# Side-chain edits in a nanobody directed at peptidyl-tRNA hydrolase

The target is peptidyl-tRNA hydrolase from Mesangiospermae.

Target sequence: KQTTGRKLRTMLSLLPLRLSSPVASTLPGAAYLLPGLTRIPILRTPPRASMSAAASTPDAAPSPAAAAPAAVGEEARKEAEDVVVQYVVLRRDLADAWPLGSVVAQGCHAAVAAVWAHRDHPDTAAYCAPGNLDSMHKVTLEVKGETQLKNLAEKLEAAGVRYKLWIEQPENIPTCIATAPCPKSQVASFFRKLKLCK

Starting nanobody, numbered sequentially rather than by an antibody scheme: QVQLQESGGGLVQAGGSLRLSCAASGTISNIIIEGWYRQAPGKEREFVAAINTGGSTYYADSVKGRFTISRDNAKNTVYLQMNSLKPEDTAVYYCAVYKLDSVTGPLRLYWGQGTQVTVSS

Backbone model:
């Protein structure tokens, strides 16, 4: 396995070529199994559409016919147009130390597991629907290392965010977090200060 | 863009029924899933029910067996039939639509203005 903390010596000749192969991605579409195989209840709050869109806008009470109803409606509509994405958080220390293919695999593991574990939630069902398969937008971020990744996982767990923390074997180390697909505004506070993984 | 108008809310006694409607207008292409969320005072908004374009339905555990979602494609309208209502069903109910802005996305979640449902004991 290529998941040793420092180097993946036994997997160097394997990883770069195998992970970048487009042929592997053309394997049978039948592997895209039916959503809803498990009927897991999913009670996830929708976005809080009113917060930032109504920044300096007062309540609609004082002048309901004037700009307030139209302005409030447009700002509330913009917040209600929340983008559904999947966040992926990698470790910078692994990105610097591991072959690129091994790092990419951590993201794939976490992202697929988060989707499958939460497949009965409408956010996930919409994200994975046939019409969205050519889009499936992600935001890929980084933290410095294992401690920061674990701290993030604890915050997500405490807030009830649907996510997967990927634990790579045989080393038994956390390598990546992926949220289940979600509207950005619902989770923005957890990710706003994190850097894009470059 | 897509506009969502809810109707059918109101006051009802426990054990009663209501049917909510959500009419979609404007840009209604590329809708993936339509559904309902609700928000009780002091609580976070929660998922209630959804239906995709193929007719598959999804329900929160708290409403299974009591609520039924359906769609009338000719009217671009989604219905939530709510039976055996309980006081804990009291909330503002929001119509929600998951829609692609274009074939390359992004996938967005759109909301209606909400309709009040109050279930008295």
């Amino acid at each position: 396995k290529q998941t040793t903390g420092r180097k993946l010596r036994t997997m160097l000749s394997l990883l770069p070529l195998r992970l970048s192969s487009p042929v592997a991605s053309t394997l049978p579409g039948a592997a895209y199994l039916l959503p809803g195989l498990t009927r897991i209840p999913i009670l996830r709050t929708p976005p809080r559409a009113s917060m930032s869109a109504a920044a300096s806008t007062p309540d609609a009470a004082p002048s309901p016919a004037a700009a307030a109803p139209a302005a409030v409606g447009e700002e509330a509509r913009k917040e209600a147009e929340d983008v559904v994405v999947q966040y992926v958080v990698l470790r910078r220390d692994l990105a610097d130390a591991w072959p690129l293919g091994s790092v990419v695999a951590q993201g794939c593991h976490a992202a697929v597991a988060a989707v499958w574990a939460h497949r009965d939630h409408p956010d996930t069902a919409a994200y994975c629907a046939p019409g969205n398969l050519d889009s499936m937008h992600k935001v890929t971020l980084e933290v410095k290392g294992e401690t920061q990744l674990k701290n993030l996982a604890e915050k997500l767990e405490a807030a009830g965010v649907r996510y997967k923390l990927w634990i790579e074997q045989p080393e038994n180390i956390p390598t990546c977090i992926a949220t289940a697909p979600c509207p950005k505004s619902q989770v923005a506070s957890f990710f706003r200060k994190l850097k894009l993984c470059k | 863009q897509v506009q969502l108008q809810e109707s059918g809310g109101g006051l009802v006694q426990a054990g009663g029924s209501l049917r909510l409607s959500c009419a979609a207008s404007g840009t209604i292409s590329n809708i993936i899933i339509e559904g309902w969320y609700r928000q009780a005072p002091g609580k976070e908004r929660e998922f209630v029910a959804a239906i995709n374009t193929g007719g598959s339905t999804y329900y929160a555990d708290s409403v299974k067996g009591r609520f039924t979602i359906s769609r009338d494609n000719a009217k671009n309208t989604v219905y939530l039939q709510m039976n055996s209502l309980k006081p804990e069903d009291t909330a503002v109910y929001y119509c929600a639509v998951y829609k692609l802005d274009s074939v390359t996305g992004p996938l967005r979640l759109y909301w209606g203005q909400g309709t009040q449902v109050t279930v008295s004991s």

Every structure and every effect on binding described here comes from computation, not from experiment.

1. The edit L109R, in the binder's CDR3, is predicted to improve binding. Like leucine, Arg109 forms a backbone hydrogen bond with target Asp82 and rests against Pro183, but it adds a salt bridge to target Asp123. This charge pairing probably explains the gain, although the nanobody also shifts, and its Arg108 and Tyr110 lose interactions with target Glu81. The mutant becomes the best design so far.

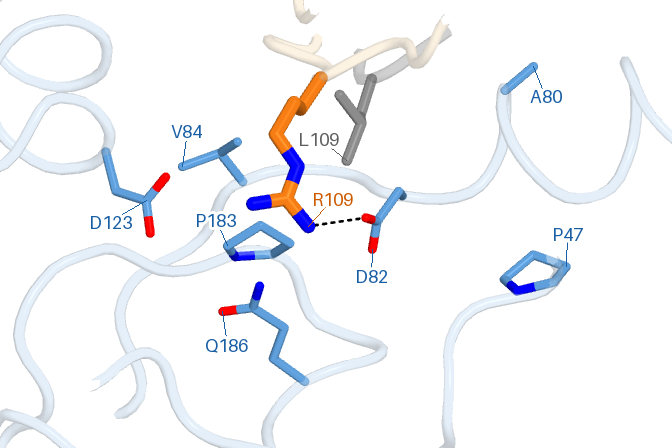
L109R is shown with the old side chain in gray, the new one in orange and target residues, including Asp82, Asp123 and Pro183, in blue. In every panel, a dashed line is a polar contact in that particular model; the discussion ignores those that don't recur across predictions.

2. With G54E and Y58L in CDR2 and L100V in CDR3, the mutant ranks higher. Leu58 packs against target Asp120, which tyrosine only grazed, while Glu54 brushes target Thr38. Val100 keeps leucine's contact with target Asn132 but not with Gly131. In the shifted pose, binder Ile32 reaches Gly131 and binder Thr104 gains a backbone hydrogen bond to target His137. No single edit can be credited, and all three are carried forward.

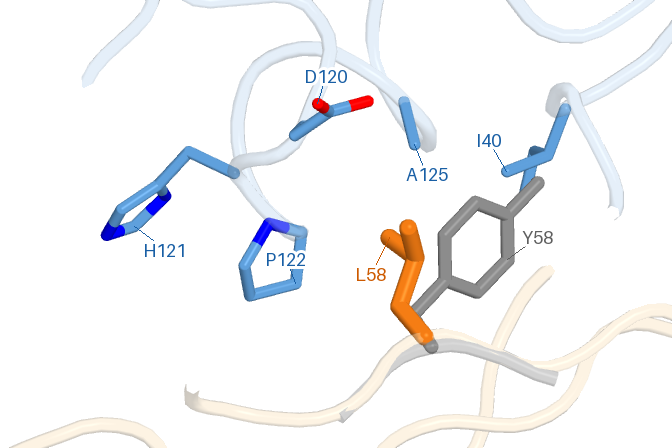
Y58L appears near target Asp120, Pro122 and Ala125, with the old binder overlaid on the new pose.

3. Predicted affinity decreases with L58T. Threonine is shorter and more polar than leucine, and it makes only glancing contact with Asp120 in a target loop. The lost packing appears to outweigh a contact that binder Ile32 gains with target Ala129 as the pose moves, so Leu58 stays.

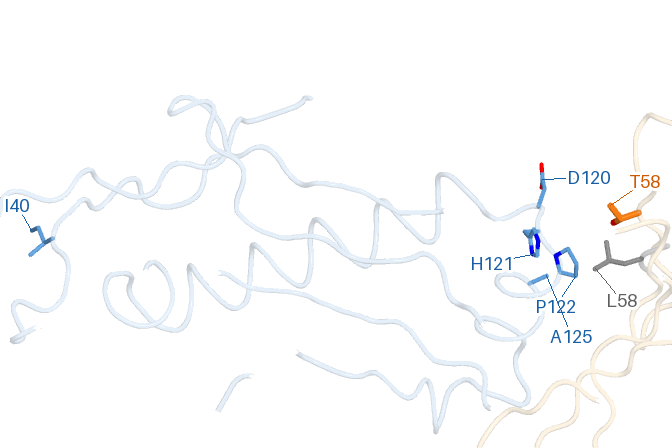
L58T is shown beside target Asp120, His121, Pro122 and Ala125.

4. Combining Y98S, L107I and R109Q in CDR3 makes the nanobody far less likely to bind, by the model. No reliable pose emerges, so only the former contacts offer an explanation. Serine lacks the ring that lay against target Val84, Pro122, Asp123 and Ala126, isoleucine branches differently from the well-packed Leu107, and neutral glutamine cannot form a salt bridge with Asp123. Any of these could contribute, and none is kept.

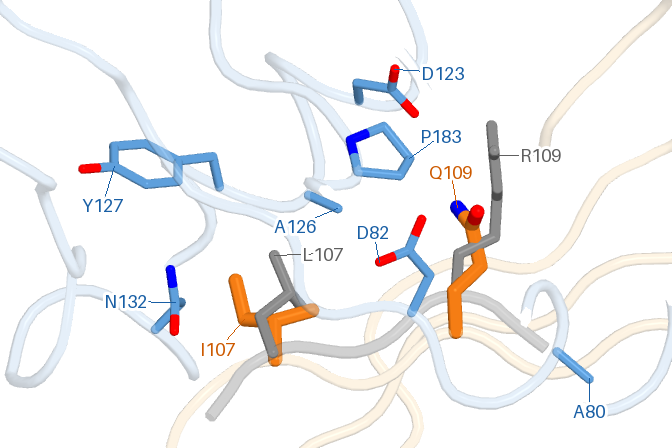
R109Q and L107I are overlaid on the earlier pose, near target Asp82, Asp123, Tyr127 and Pro183.

5. The L107H mutant ranks far lower than the best design so far and is discarded. Binder Leu107 pairs its backbone with the target strand at Val84, and its side chain nestles among Val84, Ala126, Tyr127 and Asn132. With histidine, the nanobody cannot be placed with confidence. A flat, polar ring probably suits this largely nonpolar site poorly.

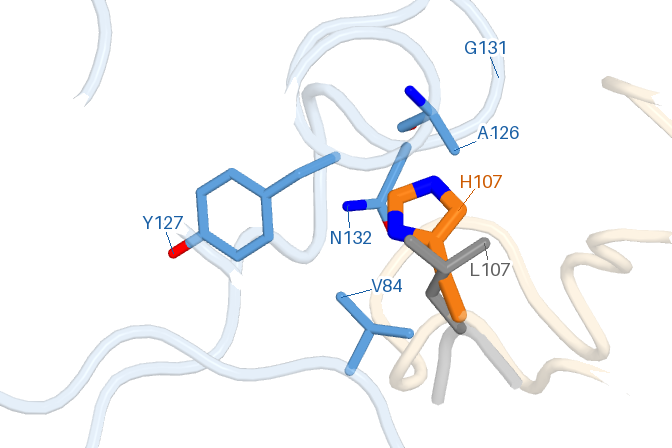
L107H is overlaid on the earlier pose, among target Val84, Ala126, Tyr127 and Asn132.

6. L107R, at the same position, is predicted to impair binding severely. The complex again has no dependable structure. Arginine would bring a long, charged side chain to the surface formed by target Val84, Ala126 and Tyr127, none of which offers a compensating charge. Leu107 is retained.

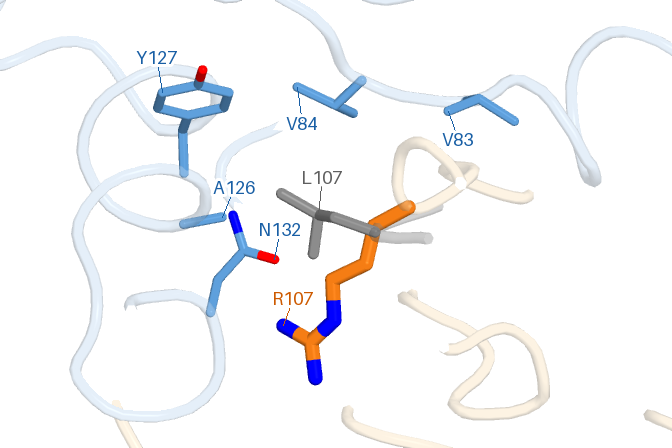
L107R is overlaid on the earlier pose, with target Val83, Val84, Ala126 and Tyr127.

7. The CDR3 edits Y98E, P106A and Y110A together decrease predicted affinity sharply, leaving the pose uncertain. Glutamate would set a negative charge beside target Asp123, to which Tyr98 was hydrogen-bonded. The alanines would reduce the packing that binder Pro106 and Tyr110 supplied at target Val83 and Ala80, respectively. These effects cannot be separated, and the mutant is dropped.

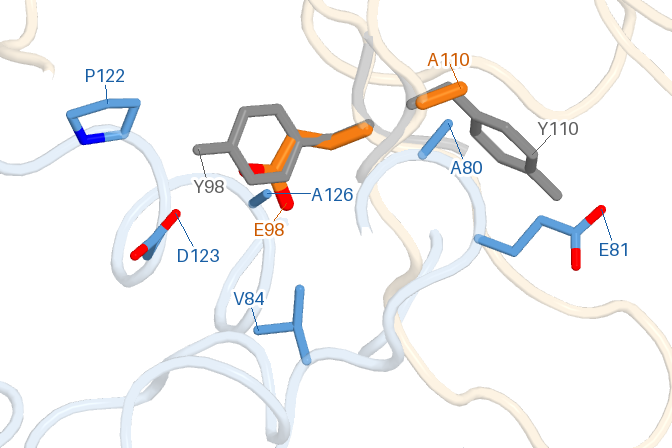
Y98E and Y110A are overlaid on the earlier pose, near target Ala80, Val84, Pro122 and Asp123.

8. E54D, in CDR2, leaves predicted affinity about the same. Binder Glu54 only skims target Thr38, and the shorter aspartate has no consistent partner in the shifted pose. That marginal contact seems to contribute little. The best design so far keeps Glu54.

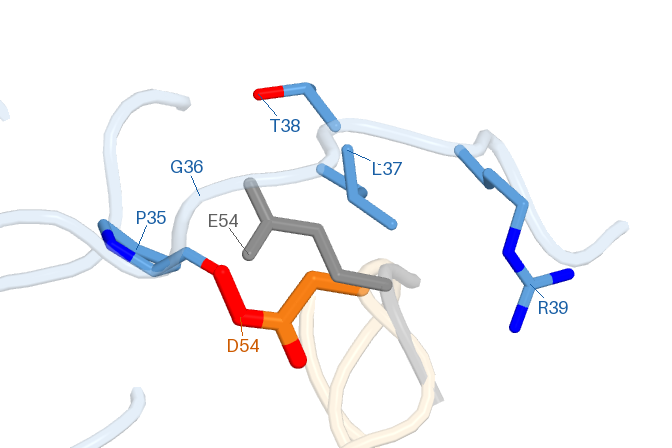
E54D appears near target Leu37, Thr38 and Arg39, with the old binder overlaid on the new pose.

9. P106L, in CDR3, increases predicted affinity. Leucine lies against target Val83, as proline did, but the pose adjusts around it. Binder Thr104 gives up backbone hydrogen bonds to target Ser135 and His137, while binder Gly105 gains one to Ser135. Binder Arg108 now bonds to the backbone of target Glu79, and binder Ile32 reaches target Ala129. Removing proline's backbone constraint may let the loop settle more favorably. This mutant becomes the best design so far.

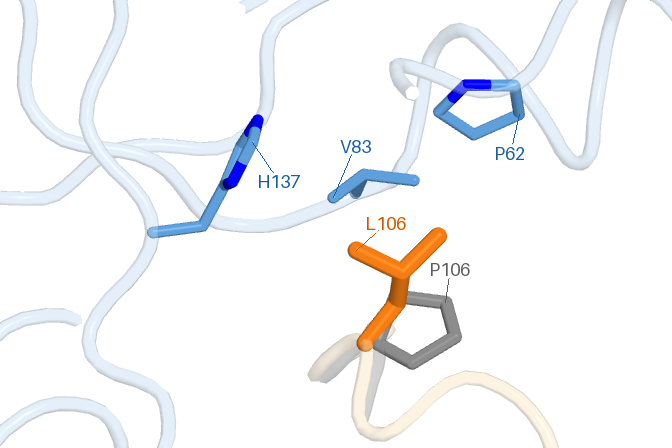
P106L appears near target Pro62, Val83 and His137, with the old binder overlaid on the new pose.

10. A mutant with one edit in each CDR, I32Q, L58F and L107F, ranks far lower and is set aside. Its placement on the target is unresolved. Glutamine would bring a polar amide to target Ala126, Ala129 and Gly131, while the phenylalanines would need room for rigid rings at target Asp120 and between Val84 and Tyr127. Crowding at binder position 107 is plausible, given its sensitivity, but that edit is not isolated.

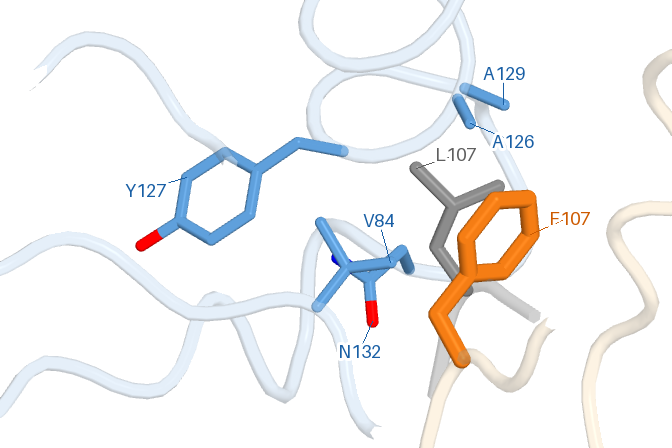
L107F is shown with target Val84, Ala126, Tyr127, Ala129 and Asn132.

11. By the model, I32R in CDR1 makes binding much less likely. The pose shifts, and arginine still touches target Ala129 and Gly131 but loses isoleucine's contact with Ala126. These small, uncharged residues probably suit a compact hydrophobic partner better than a long, charged one. Ile32 remains.

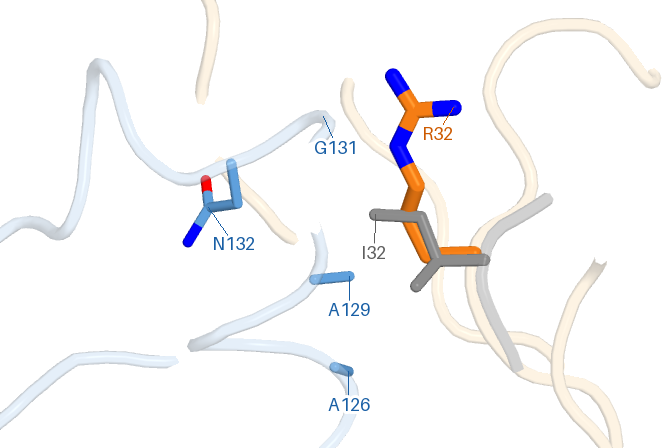
I32R is shown beside target Ala126, Ala129, Gly131 and Asn132.

12. I33V in CDR1, together with Y98F and R108K in CDR3, is predicted to impair binding greatly. Val33 keeps target Ala126 but loses Ala125. Phe98, lacking the hydroxyl, loses the hydrogen bond to target Asp123 as well as contact with Pro122. Lys108 exchanges arginine's interactions with target Glu79 for a salt bridge to Glu81. Gains in the altered pose, including a backbone hydrogen bond between binder Trp111 and target Ala80, do not compensate. The missing hydroxyl may matter, but any of the edits could be responsible, and none is adopted.

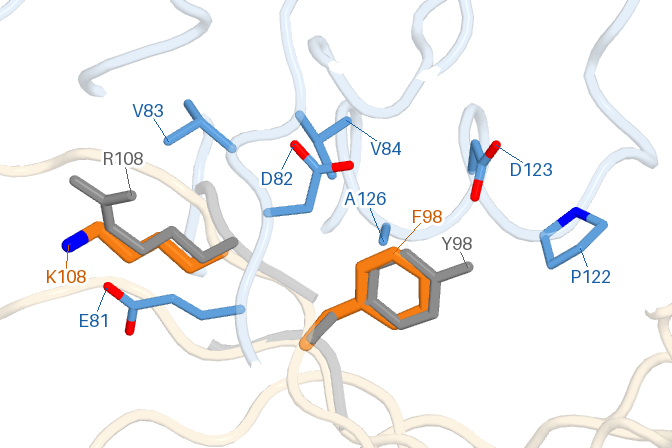
Y98F and R108K appear near target Glu81, Val83, Val84 and Asp123, with the old binder overlaid on the new pose.

13. With A50V in CDR2, the ranking is essentially unchanged. Valine packs against target Pro122, which alanine scarcely reaches, while binder Ile32 loses contact with target Ala129. The two changes may offset each other, or both may be minor. Ala50 is kept.

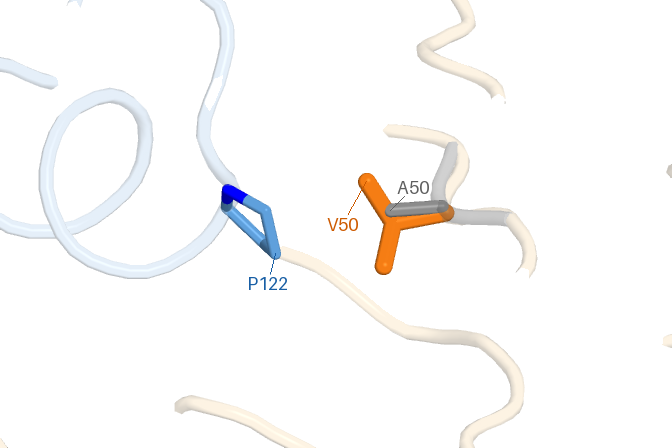
A50V is shown next to target Pro122.

14. The single CDR3 edit Y98V causes a large decrease in predicted affinity, and no trustworthy pose is found. Valine is probably too short to span target Val84, Pro122 and Ala126, and its side chain cannot hydrogen-bond to Asp123. Hydrophobic character alone thus appears insufficient here, and Tyr98 stays.

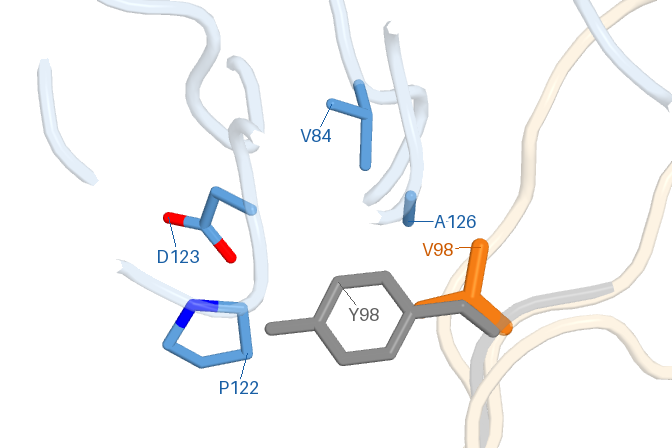
Y98V is overlaid on the earlier pose, with target Val84, Pro122, Asp123 and Ala126.

15. The A50P mutant ranks lower and is not carried forward. Proline meets target Pro122, as valine did without penalty, so that contact does not explain the result. The pose shifts this time, possibly because proline restricts the binder's backbone and removes an amide hydrogen at the start of CDR2.

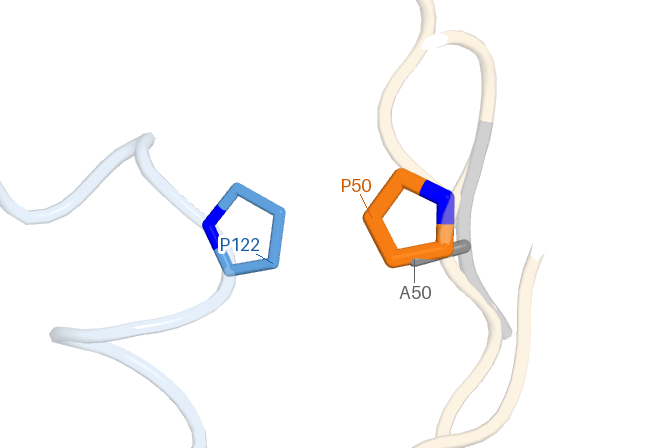
A50P is shown next to target Pro122.

16. Y98G leaves the nanobody far less likely to bind, by the model. Glycine has no side chain and maintains none of tyrosine's contacts. As the binder moves, its Leu107 parts from target Tyr127 and its Arg108 loses the hydrogen bond to target Glu79. New contacts with target Pro130 and Asn132 do not make up the loss. Tyr98, which is retained, may therefore help position the rest of CDR3.

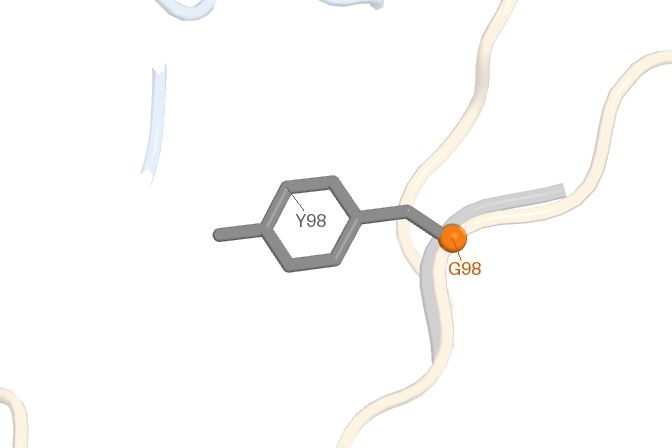
Y98G is shown with no target residue close enough to be drawn.

The best design overall is mutant 9, which carries G54E, Y58L, L100V, P106L and L109R. It ranks far higher than the starting nanobody, and its interface is predicted with confidence.

Final sequence: QVQLQESGGGLVQAGGSLRLSCAASGTISNIIIEGWYRQAPGKEREFVAAINTEGSTLYADSVKGRFTISRDNAKNTVYLQMNSLKPEDTAVYYCAVYKVDSVTGLLRRYWGQGTQVTVSS

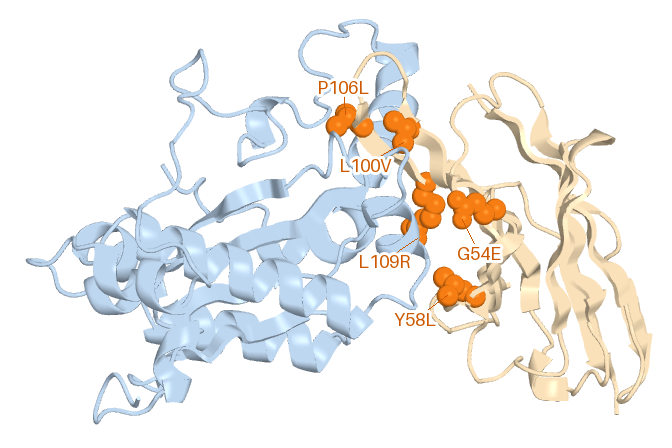
The whole final complex is shown with the target in pale blue, the binder in pale orange and the side chains that differ from the start as orange spheres.

The predictions favor a binder centered on two CDR3 side chains. Tyr98 lays its ring against target Val84 and the helix bearing Pro122 and Ala126, while hydrogen-bonding to Asp123. Leu107 supplies aliphatic packing among target Val84, Ala126, Tyr127 and Asn132. The backbones of binder residues 107 and 109 pair with target Val84 and Asp82, and a positive side chain at 109 complements Asp123. Nearby on the binder, leucine is preferred to proline at 106, and Arg108 engages target Glu79 and Val83.

Around this core, the model favors nonpolar support: binder Ile32 and Ile33 over the target's alanine-rich patch, framework Phe47 against target Pro122, and binder Leu58 against target Asp120. Binder position 54 accepts either acidic residue, and position 50 accepts alanine or valine. The edits to avoid, by these predictions, are small side chains at 98, histidine or arginine at 107, arginine at 32, threonine at 58 and proline at 50. Even conservative replacements at 33, 98 and 108 carry a large predicted cost when made together.